A binder at this site on a single-stranded DNA-binding protein, from the bacterial candidate phyla, has a mixed chemical problem to solve. An exposed β-strand edge offers backbone hydrogen bonds, but the side chains around it combine aliphatic and aromatic surfaces with arginines and lysines. The binder must cover the greasy parts while accommodating the charges.

Target sequence: MFNVNRVTLLGNVTRDPEVRATKTGVAVSSIGFATNRAWRDTEGKLEREPEYHNLVCFGPLAEFAEKRVKKGAPLYVEGRLHTSRYETKKGAPASRTEILVDRFVLLSSRKKGAVEAAAAEEA

Starting minibinder, 68 residues: GIINLTLDVDKLSLEQIARIAISIVEEYGEPGKLIKARIPLKSGYDYYFDIVKEDNAISLPVSEEKRQ

Computed backbone of the complex, before any changes:
Amino acid sequence: MFNVNRVTLLGNVTRDPEVRATKTGVAVSSIGFATNRAWRDTEGKLEREPEYHNLVCFGPLAEFAEKRVKKGAPLYVEGRLHTSRYETKKGAPASRTEILVDRFVLLSSRKKGAVEAAAAEEA
Amino acid sequence: GIINLTLDVDKLSLEQIARIAISIVEEYGEPGKLIKARIPLKSGYDYYFDIVKEDNAISLPVSEEKRQ
Repeated sequence: MFNVNRVTLLGNVTRDPEVRATKTGVAVSSIGFATNRAWRDTEGKLEREPEYHNLVCFGPLAEFAEKRVKKGAPLYVEGRLHTSRYETKKGAPASRTEILVDRFVLLSSRKKGAVEAAAAEEA
Repeated sequence: GIINLTLDVDKLSLEQIARIAISIVEEYGEPGKLIKARIPLKSGYDYYFDIVKEDNAISLPVSEEKRQ
């Protein structure tokens, strides 16, 4: 049986990462993430639609994200889809699809100003 | 050591830059080690990459300079 489950995204972080630990002490980070699509409609008008994603990182990657990733950060992300099933408080079946991150590239600029100042403070 | 890559293109997109950085890290990367790379473009600009790998995260500050 042949299976492919791969996701590649380039976009921006929508809020500072939230970090927690599993019951075994492994770090887990949830990262809100946005991509945008744009197209022209039948009248030639430029339309834009943001799409929002939930990224999940584990272990050292989650710790890196907590330390280095901030709201607005541009990321190139590789991962896979994961859908979990659960019940709401009212007992209704529900599901959530997240992206489990295999790796990411933090695309920062060395332009003069805030990026260099932030890097110096972390060191 | 700086890694020089010659590409026959005028510019690179952010996606292309990210994929190049991943390839460099896969070939030369060691955790926490700084890798410097230069890509001269046909447009007369050079891109400079400072690449640091930390587990499955890559930090990639990029700058460009007009070639003299």

All structures and binding effects described here are model predictions and should not be taken as experimental results.

The binder starts with its third strand paired to the target's backbone at Phe104 and Leu106, and its first helix lying over the target's Tyr76, Arg103 and Val105. Each step mutates the working design, the best so far, and is compared with it.

## Step 1: Helix and pairing strand

A18V/E26K/P61I changes binder Ala18, which rests on target Tyr76 and Val105, Glu26, salt-bridged to target Arg103, and Pro61, against target Arg110. The combination is expected to help greatly and becomes the working design.

Val18 additionally reaches target Leu107, Lys26 loses the bridge, and binder Val62 gains backbone hydrogen bonds to target Ser108 and Arg110. Removing proline may let the strand pair further, though no mutation is isolated.

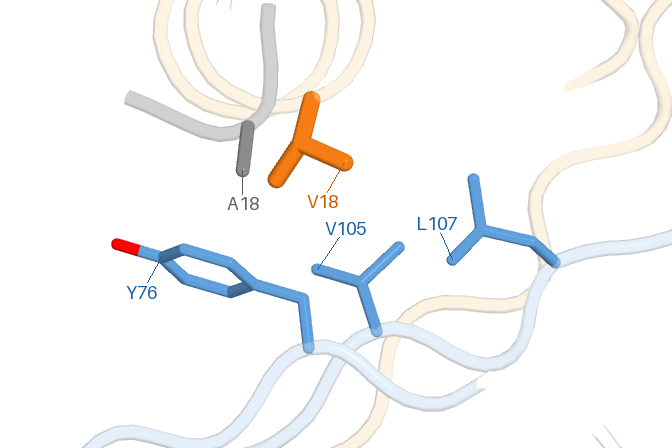
A18V beside target Tyr76, Val105 and Leu107, with the old side chain gray, the new one orange and target residues blue. These views use one predicted model apiece and draw its polar contacts as dashes; a bond that most other predictions lack is treated as absent in the text.

## Step 2: Helix and second strand

In L14F/R19N/D50K, binder Leu14 starts against target Leu10, Ala118 and Ala119, Arg19 grazes target Tyr76, and Asp50 pairs with target Arg110. This is expected to hurt badly.

No reliable complex emerges. Lysine might repel Arg110, or phenylalanine crowd its neighbors, but the causes cannot be separated.

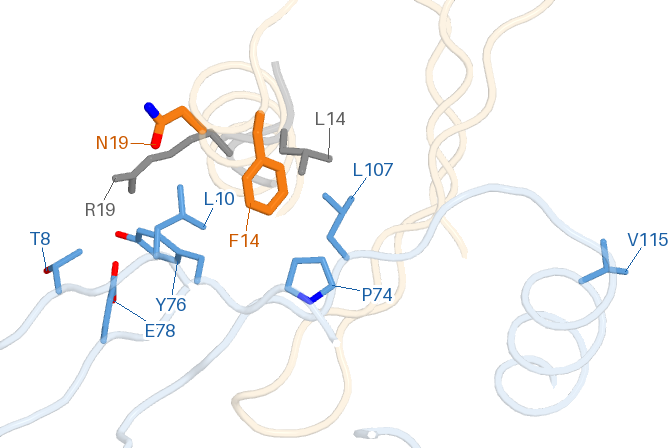
L14F and R19N near target Leu10, Tyr76 and Leu107.

## Step 3: Positions 14, 16, 18 and 59

L14E/Q16E/V18A/S59E replaces that same leucine, the binder's contact-free Gln16, its Val18 on target Tyr76, Val105 and Leu107, and its Ser59, which brushes target Phe64, Arg68 and Leu106. The set is expected to help, and all four mutations carry forward.

The binder shifts. Glu59 bridges to target Arg68 and lies on Leu106, Ala18 keeps only Tyr76, Glu14 makes glancing contact, and Glu16 stays free. Added negative charge may suit this basic site.

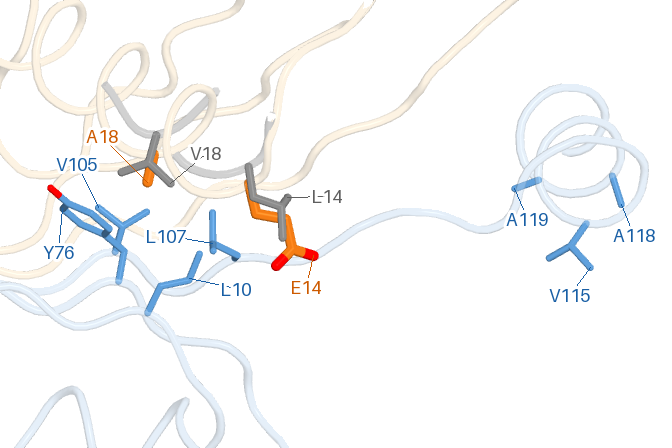
V18A and L14E near target Leu10, Tyr76, Val105 and Leu107.

## Step 4: Both ends of the pairing strand

E54L/N56Y/V62Y/E64W alters binder Glu54, touching target Phe64 and Lys67, and Asn56, which meets target Arg103 and bonds to the backbone at Asp102 and Phe104. Binder Val62 pairs with target Ser108, while Glu64 is free. The changes are expected to hurt.

Tyr62 gains packing along target Leu107 to Ser109, but Leu54 loses the Lys67 salt bridge and Tyr56 the Asp102 hydrogen bond. Those polar losses may outweigh the added surface.

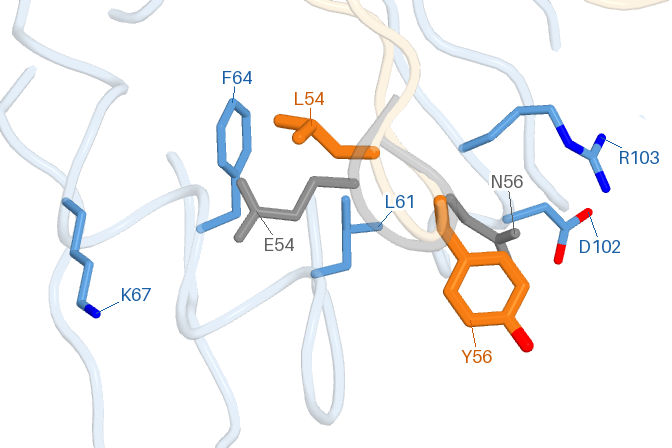
N56Y and E54L among target Phe64, Lys67, Asp102 and Arg103.

## Step 5: Charge at position 26

K26E reverses the charge of a binder lysine that only skims target Arg103. Alone, it is expected to help, and it joins the working design.

The original salt bridge returns, the likely source of the gain. Step 1 probably succeeded despite its lysine.

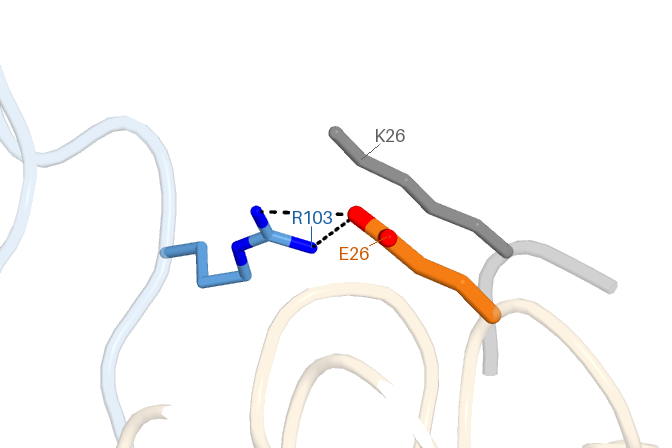
K26E beside target Arg103.

## Step 6: Position 59

E59S removes the binder glutamate that bridges to target Arg68 and covers Leu106. It is expected to make little difference, so Glu59 stays.

Serine hydrogen-bonds to Arg68 instead. A neutral polar partner seems sufficient, which cautions against crediting step 3 to this bridge.

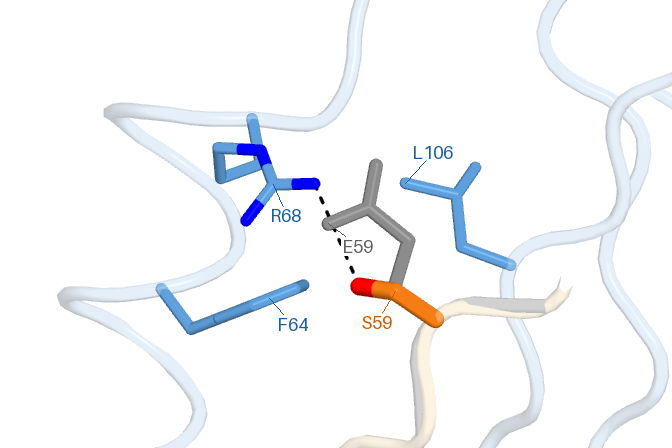
E59S with target Phe64, Arg68 and Leu106.

## Step 7: The first strand

P40R replaces a binder proline with no lasting target contact. Predicted binding is essentially unchanged, and the mutation is not kept.

The arginine finds no partner either, presumably being too far away.

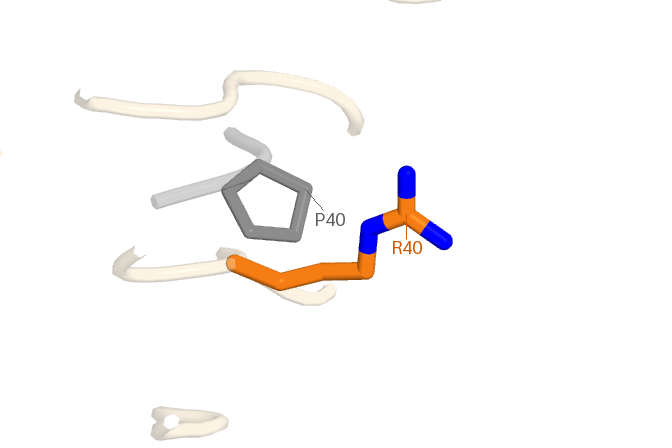
P40R, with no target residue near enough to draw.

## Step 8: Two alanines and a glutamate

A18W/A57Y/E65N involves binder Ala18 on target Tyr76, Ala57 against target Phe64 and Phe104, and Glu65, salt-bridged to target Lys112. Together they are expected to hurt severely.

The model cannot place this variant with confidence. Large rings may not fit where methyl groups sat, and asparagine cannot form the salt bridge.

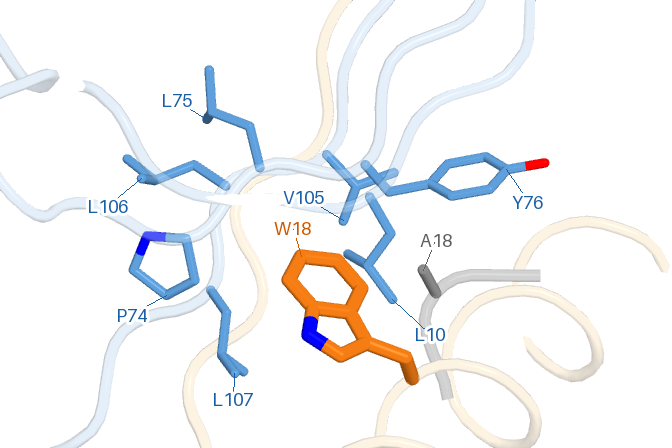
A18W near target Tyr76, Val105 and Leu107.

## Step 9: Positions 26, 61 and 63

E26K/I61R/S63P changes the binder's partner for target Arg103, along with its Ile61 and Ser63, which respectively pack against and graze target Arg110. The trio is expected to hurt considerably.

The binder moves, the Arg103 bridge disappears, and its Arg61 approaches the like-charged target Arg68. Binder Val62 also loses its backbone bond to Arg110. Step 5 implicates Lys26, while repulsion and a proline near the paired backbone probably add to the cost.

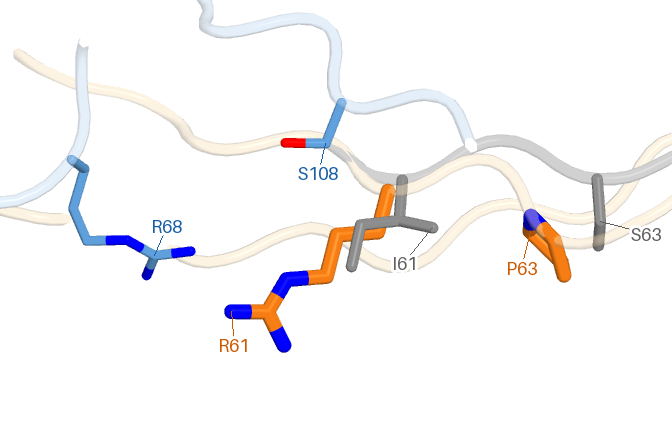
I61R and S63P with target Arg68 and Ser108, the old binder laid onto the new pose.

## Step 10: Across the binder's sheet

K36M/E54R/E59D/L60R changes the binder's free Lys36, Glu54 on target Phe64, Glu59 at target Arg68, and Leu60. That leucine covers target Val105 and Leu107 while its backbone pairs with Leu106 and Ser108. This set is expected to hurt a great deal.

No dependable pose results. Putting arginine on a hydrophobic patch is a plausible cause, though it is not isolated.

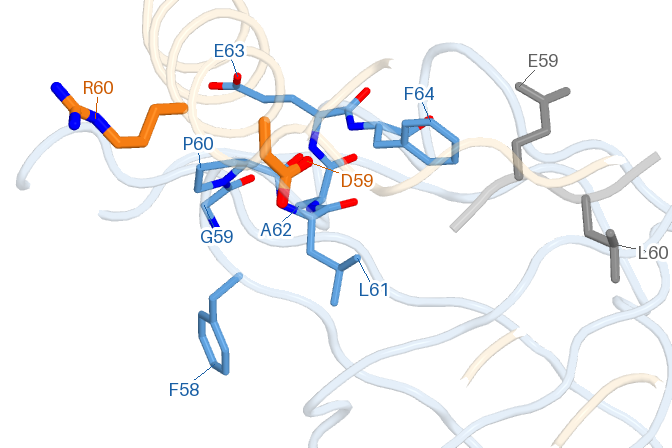
L60R and E59D near target Pro60, Leu61 and Phe64, the variant laid onto the earlier design's pose.

## Step 11: Positions 40, 47 and 53

P40R/Y47F/K53Q changes three binder residues without steady target contacts. The expected effect is negligible, and the working design stands.

None of the replacements engages the target. Binder Glu15 settles against target Tyr76, without evident benefit.

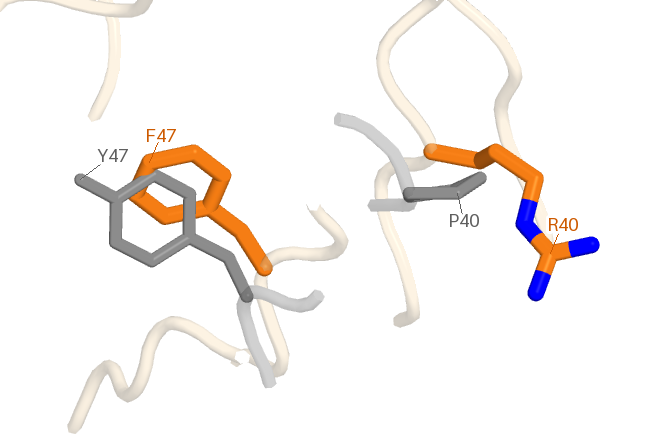
P40R and Y47F, with no target residue close enough to show.

## Step 12: One face of the pairing strand

A57V/E59L/I61F replaces binder Ala57, on target Phe64 and Phe104, Glu59, at target Arg68 and Leu106, and Ile61, on target Arg110. This greasier face is expected to hurt.

Val57 adds target Leu61 and Leu59 adds Phe64, while Phe61 moves to Ser108. Arg68 loses its polar partner, which both glutamate and serine supplied. That, or crowding at position 57, may explain the cost.

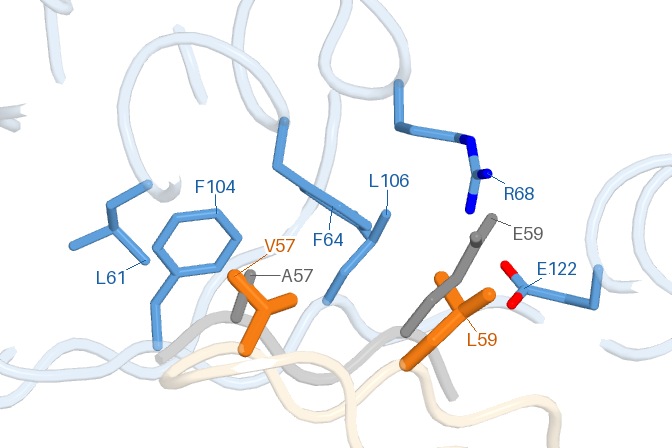
A57V and E59L among target Leu61, Phe64, Arg68 and Phe104.

## Step 13: The loop and strand

N56G/A57G/I61N alters binder Asn56, which engages target Asp102 to Phe104, Ala57 on the target's phenylalanines, and Ile61 on target Arg110. These substitutions are expected to hurt binding.

Both glycines merely brush the target, the hydrogen bonds from position 56 vanish, and Asn61 lies on target Ser108. Added flexibility and lost packing probably loosen the strand's entry.

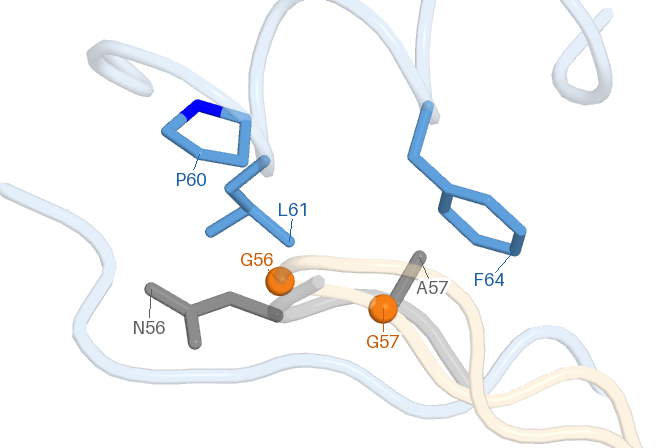
N56G and A57G near target Pro60, Leu61 and Phe64, the old binder laid onto the new pose.

## Step 14: Position 47

Y47F removes the hydroxyl from a binder tyrosine that makes no steady target contact. It is expected to be neutral and is set aside.

Phenylalanine also stays clear of the target, consistent with step 11.

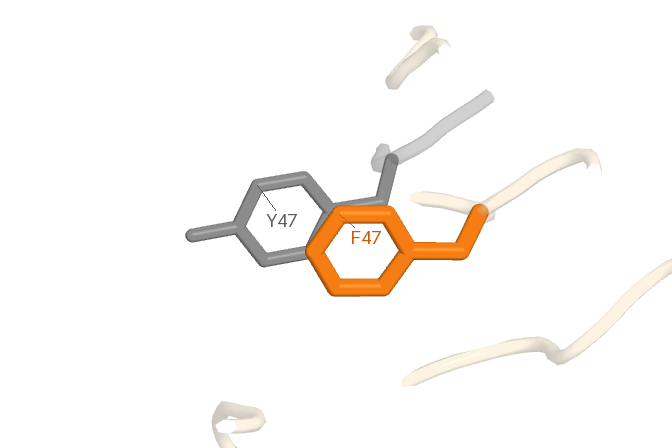
Y47F, with no target residue within drawing range.

## Step 15: Positions 54, 57 and 60

E54Y/A57S/L60I changes binder Glu54 and Ala57, both on target Phe64, and Leu60, spanning target Val105 and Leu107. The result is expected to hurt substantially.

Tyr54 gains a hydrogen bond to target Arg68, and Ser57 keeps alanine's contacts. Ile60 retains its backbone pairing but loses Val105, and binder Asn56 and Ile61 lose packing too. Isoleucine's branching may fit poorly, or serine's hydroxyl may be unwelcome among aromatic rings.

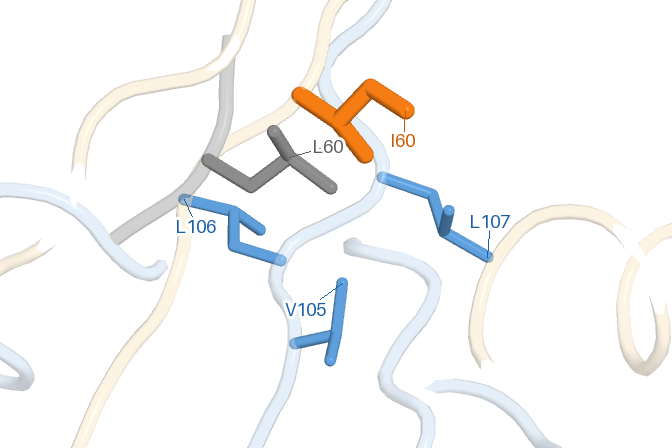
L60I beside target Val105, Leu106 and Leu107.

## Step 16: The middle of the pairing strand

In I58V/L60Y/I61Y, binder Ile58 begins on target Val105, paired with Phe104 and Leu106. Binder Leu60 covers target Val105 and Leu107, and Ile61 touches Arg110. The mutations are expected to hurt markedly.

The strand slips by two residues, so Val58 pairs with target Leu106 and Ser108, and Tyr60 with Ser108 and Arg110. Binder Ala18 and Arg19 lose target Tyr76. The original side chains apparently help set the register, and with it the helix's position.

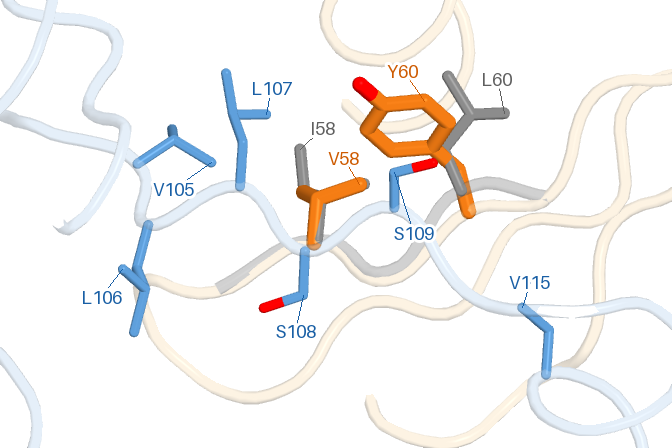
L60Y and I58V along target Val105 to Ser109, the old binder laid onto the new pose.

## Step 17: Positions 15, 34, 56 and 60

E15I/L34R/N56Q/L60R alters binder Glu15, barely reaching target Leu10 and Tyr76, the free Leu34, Asn56 at target Asp102 to Phe104, and Leu60 on target Val105 and Leu107. It is expected to hurt heavily.

No credible pose is found. L60R is shared with step 10, strengthening the suspicion against it without proving it.

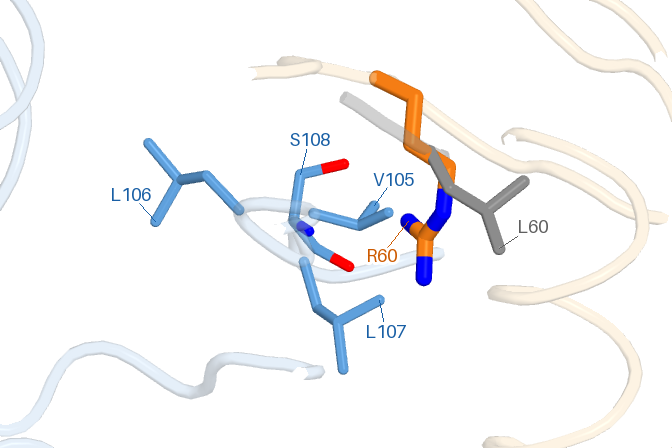
L60R against target Val105, Leu106, Leu107 and Ser108.

## Step 18: Position 19

R19Q replaces the binder arginine that hydrogen-bonds to target Tyr76. Little change is expected, and Arg19 remains.

Glutamine keeps the bond and packs against the ring, suggesting that positive charge is unnecessary here.

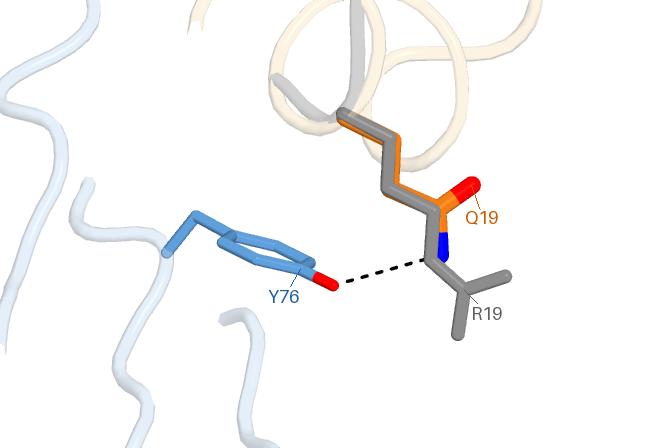
R19Q beside target Tyr76.

## Step 19: Position 18

A18F enlarges the binder alanine resting on target Tyr76. By itself, it is expected to hurt.

Phe18 also reaches target Leu10, Val105 and Leu107, but binder Ile61 leaves target Arg110, and Val62 loses its backbone bonds to Ser108 and Arg110. The ring seems to buy local packing at the expense of strand pairing.

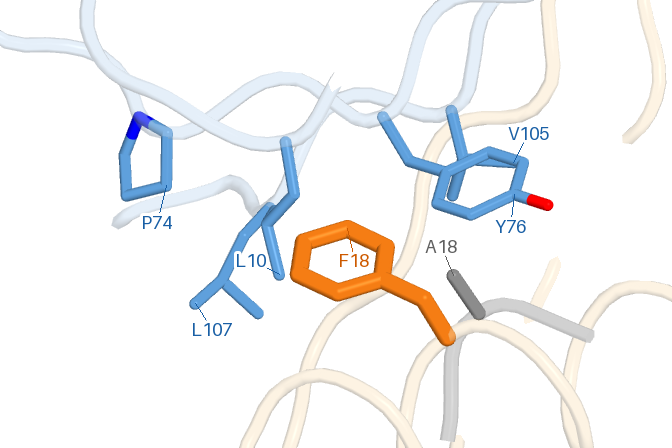
A18F among target Leu10, Tyr76, Val105 and Leu107.

## What the target wants

The best design is the one from step 5, carrying L14E/Q16E/S59E/P61I, and it is predicted to bind far better than the start.

Final sequence: GIINLTLDVDKLSEEEIARIAISIVEEYGEPGKLIKARIPLKSGYDYYFDIVKEDNAIELIVSEEKRQ

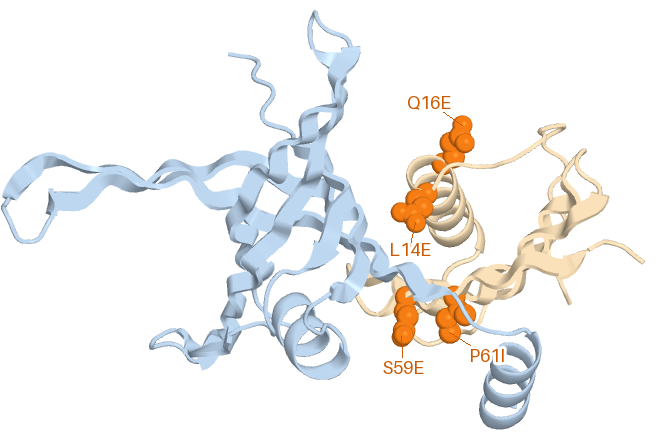
The final complex, target pale blue and binder pale orange, with side chains that differ from the start as orange spheres.

The predictions favor a binder strand, from Asn56 to Val62, paired in register with target Phe104 to Arg110. Binder Ile58 and Leu60 cover target Val105 and Leu107, Ala57 fits against target Phe64 and Phe104, and Ile61 is preferred to proline. These preferences come from combined mutations, but every set replacing Leu60, Ala57 or Asn56 fares worse.

On the binder's helix, the predictions favor a small residue at 18, alanine or perhaps valine, with Ile22 covering target Tyr76 and Val105. Glutamate at 26, facing target Arg103, is the clearest isolated charge preference. Positions 19 and 59 accept charged or neutral hydrogen-bonding partners for target Tyr76 and Arg68, while binder Glu65 pairs with target Lys112. Binder positions 40, 47 and 53 appear indifferent to the changes tried.

The predictions argue against positive charges facing the target's arginines, glycines at the strand's entry, arginine on the hydrophobic patch, and bulky rings that add contacts while disturbing the backbone pairing.